Designing a minibinder for an Actinomadura SH3 domain-containing protein

How can a small helical protein grip a surface built mostly from loops? This site, on an SH3 domain-containing protein from Actinomadura, mixes aromatic rings and aliphatic side chains with polar and charged groups. A binder has to cover the nonpolar parts while offering partners to any polar groups it takes away from water.

The target sequence is: MARNASRPGLKRAAMMLAATSALGASVIAAAPAQAAPAQAAPVQQAAAPQAVGKQSANQIVWVYVWATNVNVRRGNTGACTDYPSTGNCPIIIRKVSKQEIGVYCQKRGQPVSDSGYSSEWWSYVYNGAYQPSGFVSNVYIRGKAHLDGVPDCTW

The starting binder, with 69 residues and four helices, is: DALADLILRALESAEGRRLYKYYFERFARRNGLTPFQLDPNPRAQMKFDEYIKPYLERFDRERRRRRRQ

Structure prediction before any mutation:
């Protein structure tokens, strides 16, 4: 309810179901998803001097998980780190539901679709002091598929 | 996977969490980092996992032995 209110599910449904207008055109319905890049965050990051991960280490962005029983998947194997996915990150270390979580950064991984939303981006989660960190699919996080205000991972 | 399971099993107990914290801090210092700088870097975490493995294996063996008693 509140989760869905903050996410314009309309956009996804309209875009994907418009795959039907495909008979007519470069329906690459995907096109609508890239309506304007969220931000020039990468440019900002470049200007912020490659403080080489140290800045990332000290910057946690708090985001809201709108769904229940969302898996946080352990993120520190090579395959999982390089391409977050349910196959590459099979180990579930935590489940989160309808709560804020802290994230360090986001990166592309396996596209996930759920409840009318989709995203190919995954967020690397601060999971608590002295706890393994992991990935959550952005599809379960309030906001755009590529979250505003969360830097891209530099690794 | 076995290493991931080993770590997760260790973290189930207060004793295992203290051991993990101790070696996490030690590993960070050896690499010129604070724990806060280590945590967001999964590649450094992979190196830490290999570093802590033998200590957790001993802890896990000892914990299993105590349960059989």
């Amino acid at each position: 309810m509140a989760r869905n209110a903050s996410r314009p599910g309309l956009k996804r449904a309209a875009m994907m179901l418009a795959a039907t207008s495909a008979l007519g055109a470069s329906v690459i319905a995907a096109a609508p998803a890239q309506a304007a890049p969220a931000q020039a965050a990468p440019v900002q990051q470049a200007a912020a001097p490659q403080a080489v991960g140290k800045q990332s280490a000290n910057q946690i962005v708090w985001v809201y998980v709108w769904a229940t029983n969302v898996n946080v998947r352990r993120g520190n194997t090579g395959a999982c780190t390089d391409y977050p996915s349910t196959g590459n990150c099979p180990i579930i270390i935590r489940k989160v539901s309808k709560q804020e979580i802290g994230v360090y950064c986001q990166k592309r991984g396996q596209p996930v679709s759920d409840s009318g939303y989709s995203s190919e981006w995954w967020s690397y989660v601060y999971n608590g002091a002295y706890q393994p960190s992991g990935f959550v699919s952005n599809v379960y996080i309030r906001g755009k598929a590529h979250l505003d205000g969360v830097p891209d991972c530099t690794w | 996977d076995a290493l991931a399971d080993l770590i997760l099993r260790a973290l189930e107990s207060a004793e295992g969490r203290r051991l993990y914290k101790y070696y996490f801090e030690r590993f960070a210092r050896r690499n010129g980092l604070t724990p806060f700088q280590l945590d967001p870097n999964p590649r450094a975490q992979m190196k830490f996992d290999e570093y802590i493995k033998p200590y957790l294996e001993r802890f896990d063996r000892e914990r299993r032995r105590r349960r059989r008693q």

All structures and outcomes described here are computed predictions that no experiment has verified. Each trial makes substitutions in the running best binder, initially the starting design, and they carry forward only if predicted binding improves.

1. What consequence does Leu8Phe/Lys21Met have for binding to the target? Result: Predicted binding becomes much weaker. In the starting binder, Leu8 rests against target Ile93 and Lys21 against target Tyr130. The variant cannot be placed reliably, so its contacts are unknown. The larger ring may crowd Ile93, or the lysine may be missed.

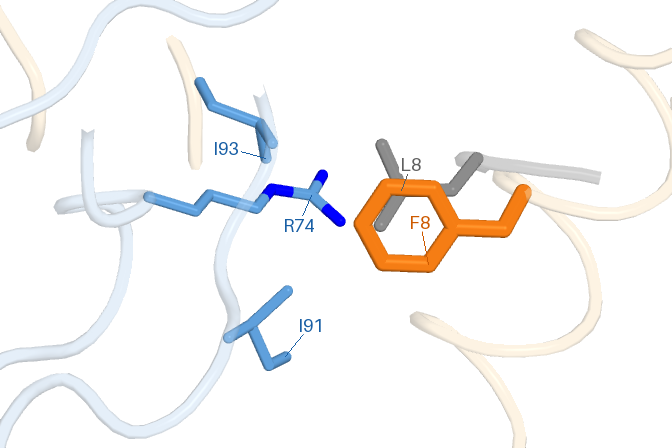
Leu8Phe is shown with the old side chain in gray, the new in orange, and target Arg74, Ile91 and Ile93 in blue. Here and below, any dashes link polar atoms that lie close in one sampled model; the discussion ignores those that don't recur across predictions.

2. Does the Ala4Glu/Pro42Leu variant still hold onto the target as well as before? Result: No, it is predicted to hold on far less well. Binder Ala4 touches target Arg74, while Pro42, at the start of helix 4, nestles among target Asn76, Thr81, Tyr124 and Trp155. No dependable binding arrangement emerges for the variant. Leucine may fit that niche poorly, though the glutamate could also contribute.

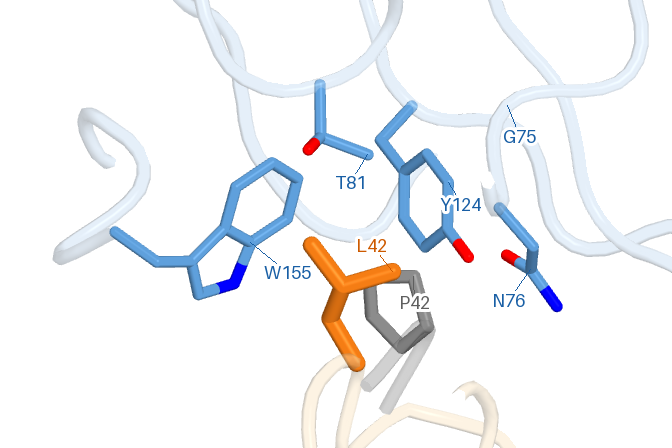
Pro42Leu is shown with target Asn76, Thr81, Tyr124 and Trp155.

3. Is Lys21Asn/Glu25Tyr worth synthesizing if the goal is tighter binding? Result: No, it is expected to bind much worse. Both original helix 2 residues lie against target Tyr130, and Glu25 also hydrogen-bonds to it. The variant finds no convincing position on the target, perhaps because the cradle around this tyrosine is disrupted.

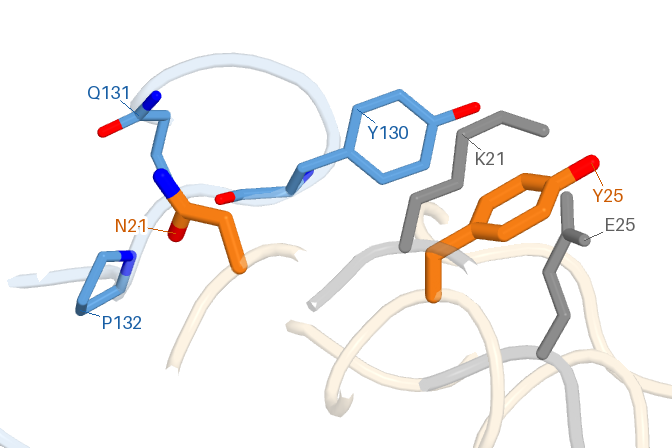
Lys21Asn/Glu25Tyr appears beside target Tyr130, Gln131 and Pro132.

4. Is Asp39Ile/Pro40Glu an improvement over the running best? Result: No, it is a predicted step backward. Isoleucine still touches target Tyr104 but cannot make aspartate's side-chain hydrogen bond to it, and Glu40 lacks proline's backbone bond to target Trp155. New hydrogen bonds, from the binder's Ile39 backbone to target Ser133 and from binder Gln45 to target Tyr124, apparently do not compensate.

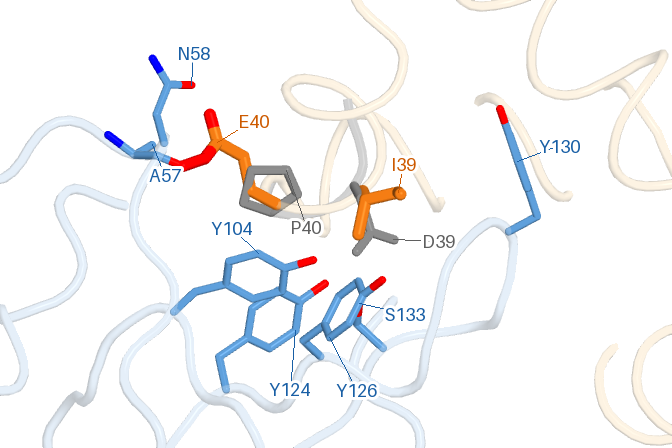
Asp39Ile/Pro40Glu is drawn with target Ala57, Tyr104 and Ser133.

5. What does Ala4Gly/Asp39Asn/Pro40Ser do to binding? Result: Predicted binding becomes stronger, and this variant becomes the running best. Binder Asn39 keeps the hydrogen bond to target Tyr104, adds one to the backbone of target Gly128, and bonds through its own backbone to target Ser133. An amide can donate hydrogen bonds as well as accept them, which may suit this loop. Gly4 gives up packing against target Arg74, and Ser40 retains only target Tyr104. No single substitution can take the credit.

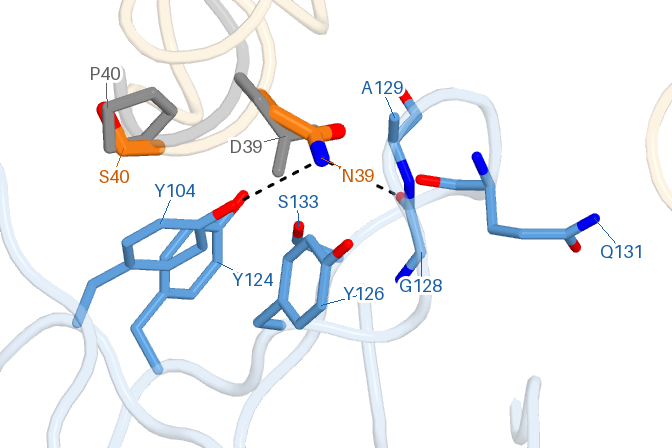
Asp39Asn/Pro40Ser is shown with target Tyr104, Gly128 and Ser133.

6. Does Pro35Val/Gln45Ser/Arg63Tyr hold onto the target as well as the running best? Result: No, its modelled hold is weaker. Binder Val35 gains contact with target Tyr130, and position 63 stays off the interface. Ser45, however, loses glutamine's hydrogen bond to the target Ser133 backbone and only grazes the surface, while binder Asn39 loses its bond to target Gly128. These polar losses may outweigh the added packing.

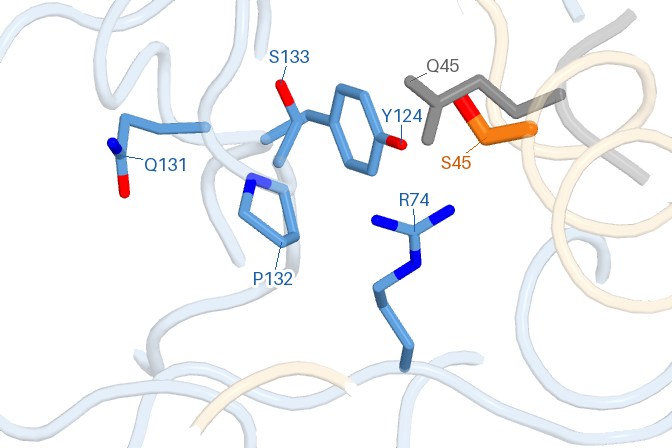
Gln45Ser appears with target Arg74, Tyr124 and Ser133.

7. Is Arg18Glu/Met46Ala worth making for tighter binding? Result: Yes, it is predicted to bind better, and both substitutions carry forward. Position 18 has no lasting target contact before or after. Binder Met46 spans target Asn76, Thr77 and Gly78, whereas alanine touches only Asn76. Meanwhile, binder Pro42 and Gln45 settle against Asn76, and binder Asp1 forms a salt bridge with target Arg74. Removing methionine may let the binder seat more closely, although the charge reversal could matter too.

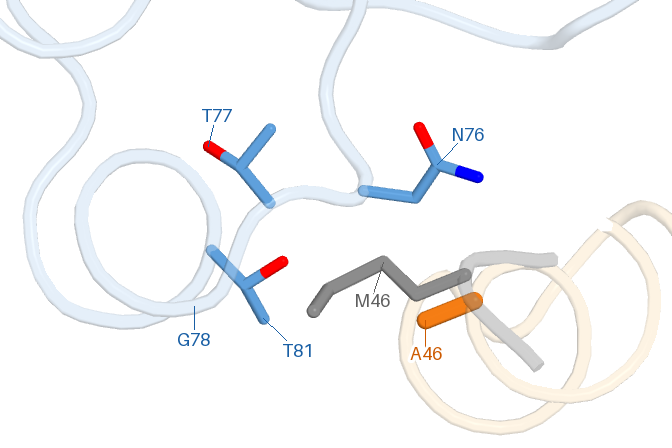
Met46Ala is drawn beside target Asn76, Thr77 and Gly78.

8. Does Pro42Thr/Asp49Tyr improve on the running best? Result: No, the prediction is a large step backward. Binder Thr42 hydrogen-bonds to target Thr81 but loses proline's contact with target Asn76. Tyr49 merely leans on Asn76, where aspartate offers a hydrogen bond along with a salt bridge to target Arg74. The bridge between binder Arg43 and target Asp82 also disappears, so lost charge pairing is a plausible cause.

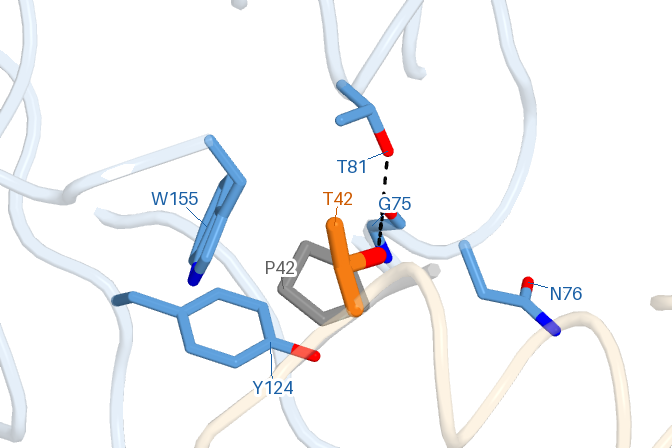
Pro42Thr is shown among target Asn76, Thr81, Tyr124 and Trp155.

9. What consequence does Phe36Asn/Ser40Met have for binding? Result: Essentially none is predicted, so the running best stays. Binder Phe36 covers target Asn58, Gln59, Ile60 and Tyr104; asparagine keeps only Tyr104 but hydrogen-bonds to it. Met40 trades serine's backbone bond to target Trp155 for contact with target Ala57 and Asn58. The gains and losses may cancel.

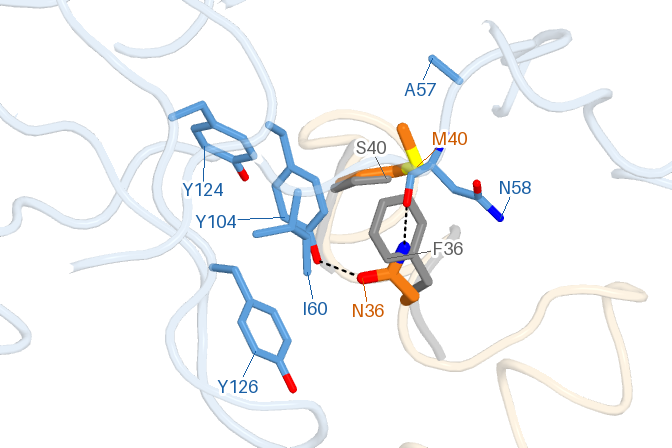
Phe36Asn/Ser40Met is shown near target Ala57, Asn58 and Tyr104, with the old binder overlaid on the new pose.

10. Does Asp1Trp/Lys21Leu/Ser40Phe still hold on as well as before? Result: No, its predicted hold is far weaker. The substitutions remove binder Asp1's charge pairing with target Arg74, replace the lysine lying on target Tyr130, and put a bulky ring where serine meets target Tyr104. Without a trustworthy structure for this complex, the damage cannot be traced further.

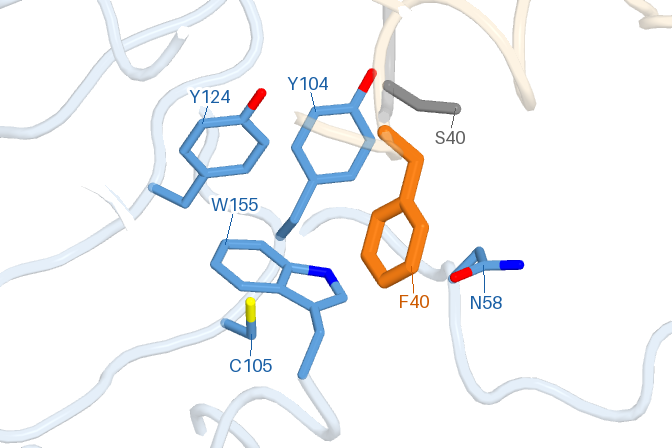
Ser40Phe appears with target Asn58, Tyr104 and Trp155.

11. Is Leu11Ile/Lys21Asp/Phe36Tyr worth synthesizing for a tighter grip? Result: No, it is expected to bind far worse. Binder positions 11 and 21 still touch target Pro132 and Tyr130, respectively, while Tyr36 exchanges contact with target Ile60 for a hydrogen bond to the target Gln59 backbone. These modest changes do not explain so large a loss. One possibility is that a short, negative aspartate suits the Tyr130 ring less than a long, positive lysine.

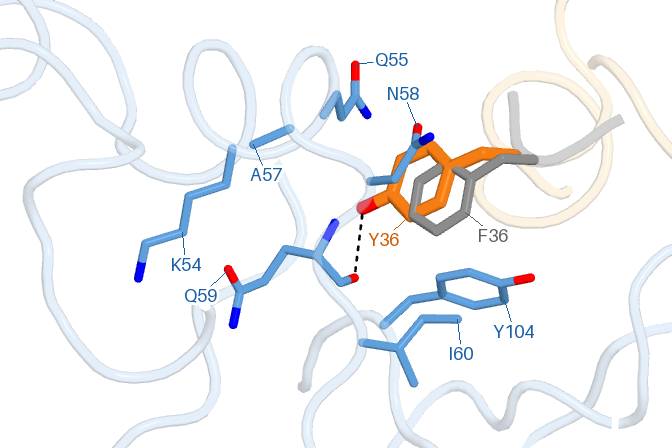
Phe36Tyr is drawn with target Asn58, Gln59, Ile60 and Tyr104.

12. Is Ile7Tyr/Ala46Leu an improvement over the running best? Result: No, predicted binding falls sharply. Binder Tyr7 presses on target Pro132, which isoleucine only brushes, and Leu46 reaches past target Asn76 to Thr77. Yet binder Asp1 loses target Arg74 and Ile91, and binder Pro42 loses Asn76. Added bulk may make local contacts while prying others apart.

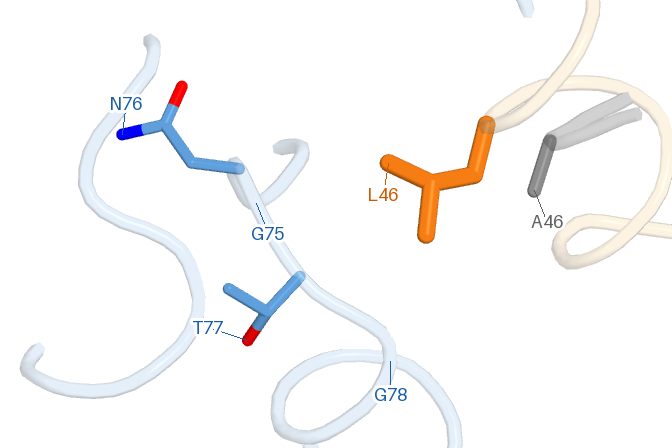
Ala46Leu is shown beside target Asn76 and Thr77.

13. How does Phe24Asn/Asn39Trp affect binding? Result: Predicted binding is about unchanged, and neither substitution is kept. Binder position 24 touches target Tyr130 either way. Trp39 loses the hydrogen bond that asparagine now makes to the target Ala129 backbone, but spreads over target Tyr126, Ala129 and Tyr130 and keeps its backbone bond to target Ser133. Packing may stand in for the polar contact.

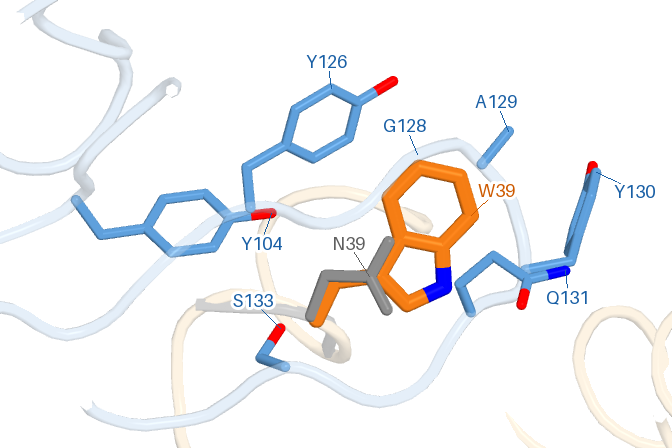
Asn39Trp appears among target Tyr126, Ala129, Tyr130 and Ser133.

14. Does Phe36Arg/Asn41Leu hold onto the target as well as before? Result: Yes, about as well in the prediction, which leaves the running best in place. Binder Arg36 gives up target Asn58 and Gln59 but retains Ile60 and Tyr104, adding a backbone hydrogen bond to the latter. Its long side chain may partly replace the ring. Position 41 remains at the fringe of the interface.

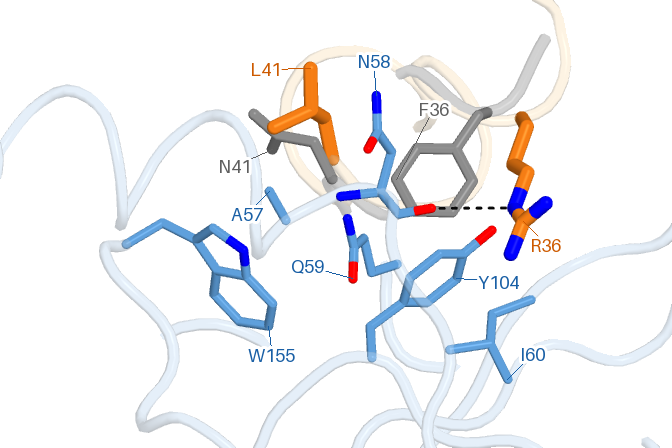
Phe36Arg/Asn41Leu is drawn with target Ile60, Tyr104 and Trp155.

15. Is Asn39Thr/Pro42Met worth making if tighter binding is the goal? Result: No, it is predicted to bind much worse. Binder Thr39 loses the bond to target Ala129 but bonds to Tyr104 and Tyr124, and Met42 newly reaches target Arg74, Cys80 and Phe135. The whole binder shifts, breaking its Asp1 salt bridge to Arg74 and its Asp49 hydrogen bond to target Asn76. Methionine may fit here only by displacing the binder, though threonine's share is unknown.

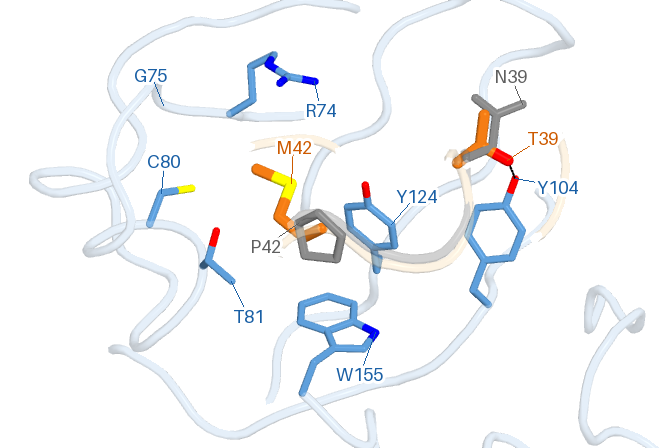
Asn39Thr/Pro42Met is shown with target Arg74, Cys80, Tyr104, Tyr124 and Trp155.

16. Is Asp5Met/Gln45Ser an improvement over the running best? Result: Yes, it is a predicted improvement and becomes the new running best. Binder Met5 lies against target Ile91, a nonpolar partner that aspartate scarcely reaches. Ser45 replaces glutamine's simple contact with target Asn76 with side-chain and backbone hydrogen bonds. The same serine lacks these bonds in the losing variant of trial 6, so its value may depend on neighbors such as binder Ala46, or Met5 may supply the gain.

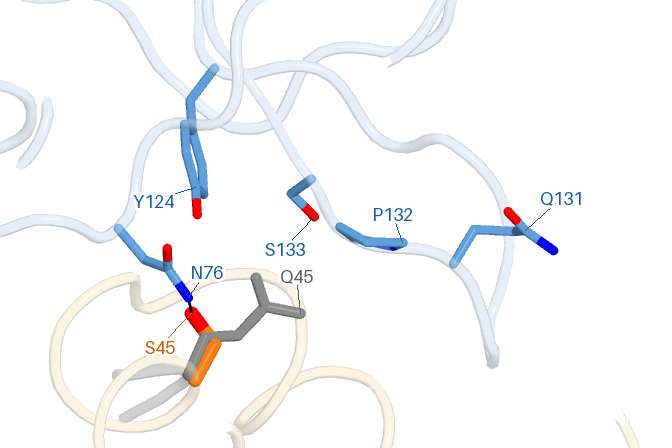
Gln45Ser is drawn beside target Asn76, Tyr124 and Ser133.

17. What consequence does Gly4Ala/Ala46Gln have for binding? Result: Little or none is predicted, so neither substitution carries forward. Binder Ala4 adds packing against target Arg74 and Ile91, and Gln46 touches target Asn76 just as alanine does. Binder Asn39 also regains a hydrogen bond to target Tyr104. Position 46 apparently accepts a longer polar side chain, so size alone cannot explain its behavior.

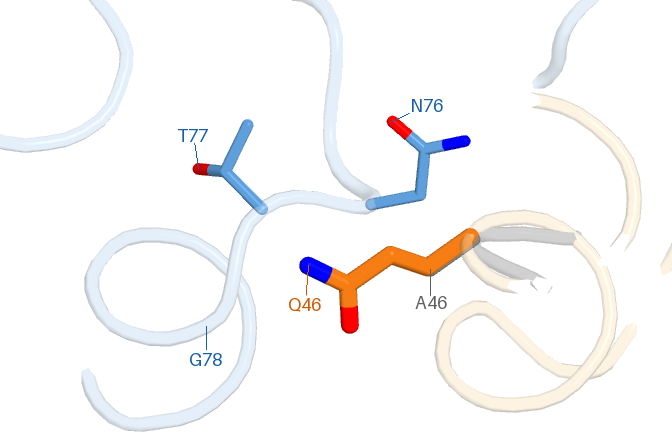
Ala46Gln appears with target Asn76, Thr77 and Gly78.

18. Does Ile7His/Ser45Thr still hold on as well as the running best? Result: No, its computed hold is far weaker. Binder position 7 hardly meets the target in either form. Thr45 touches target Asn76 without serine's hydrogen bonds, and binder Ala46 loses its contact there too. Threonine's extra methyl group may spoil a close fit, although an effect of histidine cannot be excluded.

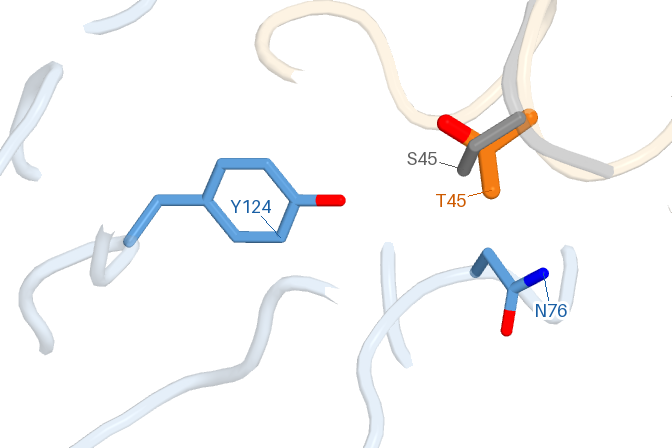
Ser45Thr is shown with target Asn76 and Tyr124.

The overall best design comes from trial 16 and is predicted to bind far better than the start, with a confidently modelled interface. It carries Ala4Gly/Asp5Met/Arg18Glu/Asp39Asn/Pro40Ser/Gln45Ser/Met46Ala.

Its sequence is: DALGMLILRALESAEGRELYKYYFERFARRNGLTPFQLNSNPRASAKFDEYIKPYLERFDRERRRRRRQ

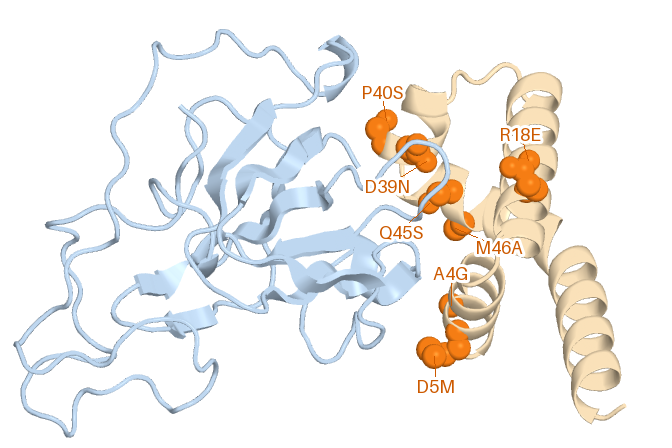
The final complex is shown with the target in pale blue, the binder in pale orange, and side chains that differ from the start as orange spheres.

What, then, does this target want from a binder? Because the substitutions come in groups, preferences at single positions are inferences. Along binder helix 4, the predictions favor a compact Pro42 against target Thr81, Tyr124 and Trp155, a Ser45 placed to hydrogen-bond with target Asn76, and alanine at position 46, where glutamine is tolerated. They also favor complementary charges: binder Asp1 and Asp49 for target Arg74, and binder Arg43 for target Asp82.

On helix 1, the favored design sets nonpolar Met5, Leu8 and Leu11 against target Ile91, Ile93 and Pro132. On helix 2, binder Tyr20, Lys21, Phe24 and Glu25 surround target Tyr130, combining packing with a hydrogen bond from the glutamate. Helix 3, near target Tyr104 and Ser133, appears more forgiving: its Phe36, Asn39 and Ser40 serve well, but each has a quite different replacement in a variant that is on par.

The predictions argue against replacing binder Lys21 or Pro42, since every variant that does so fares far worse. The same holds for binder Ile7, despite its slight contact. They also discourage branching at position 45, and any added bulk that gains local packing at the expense of the bonds to target Arg74 and Asn76.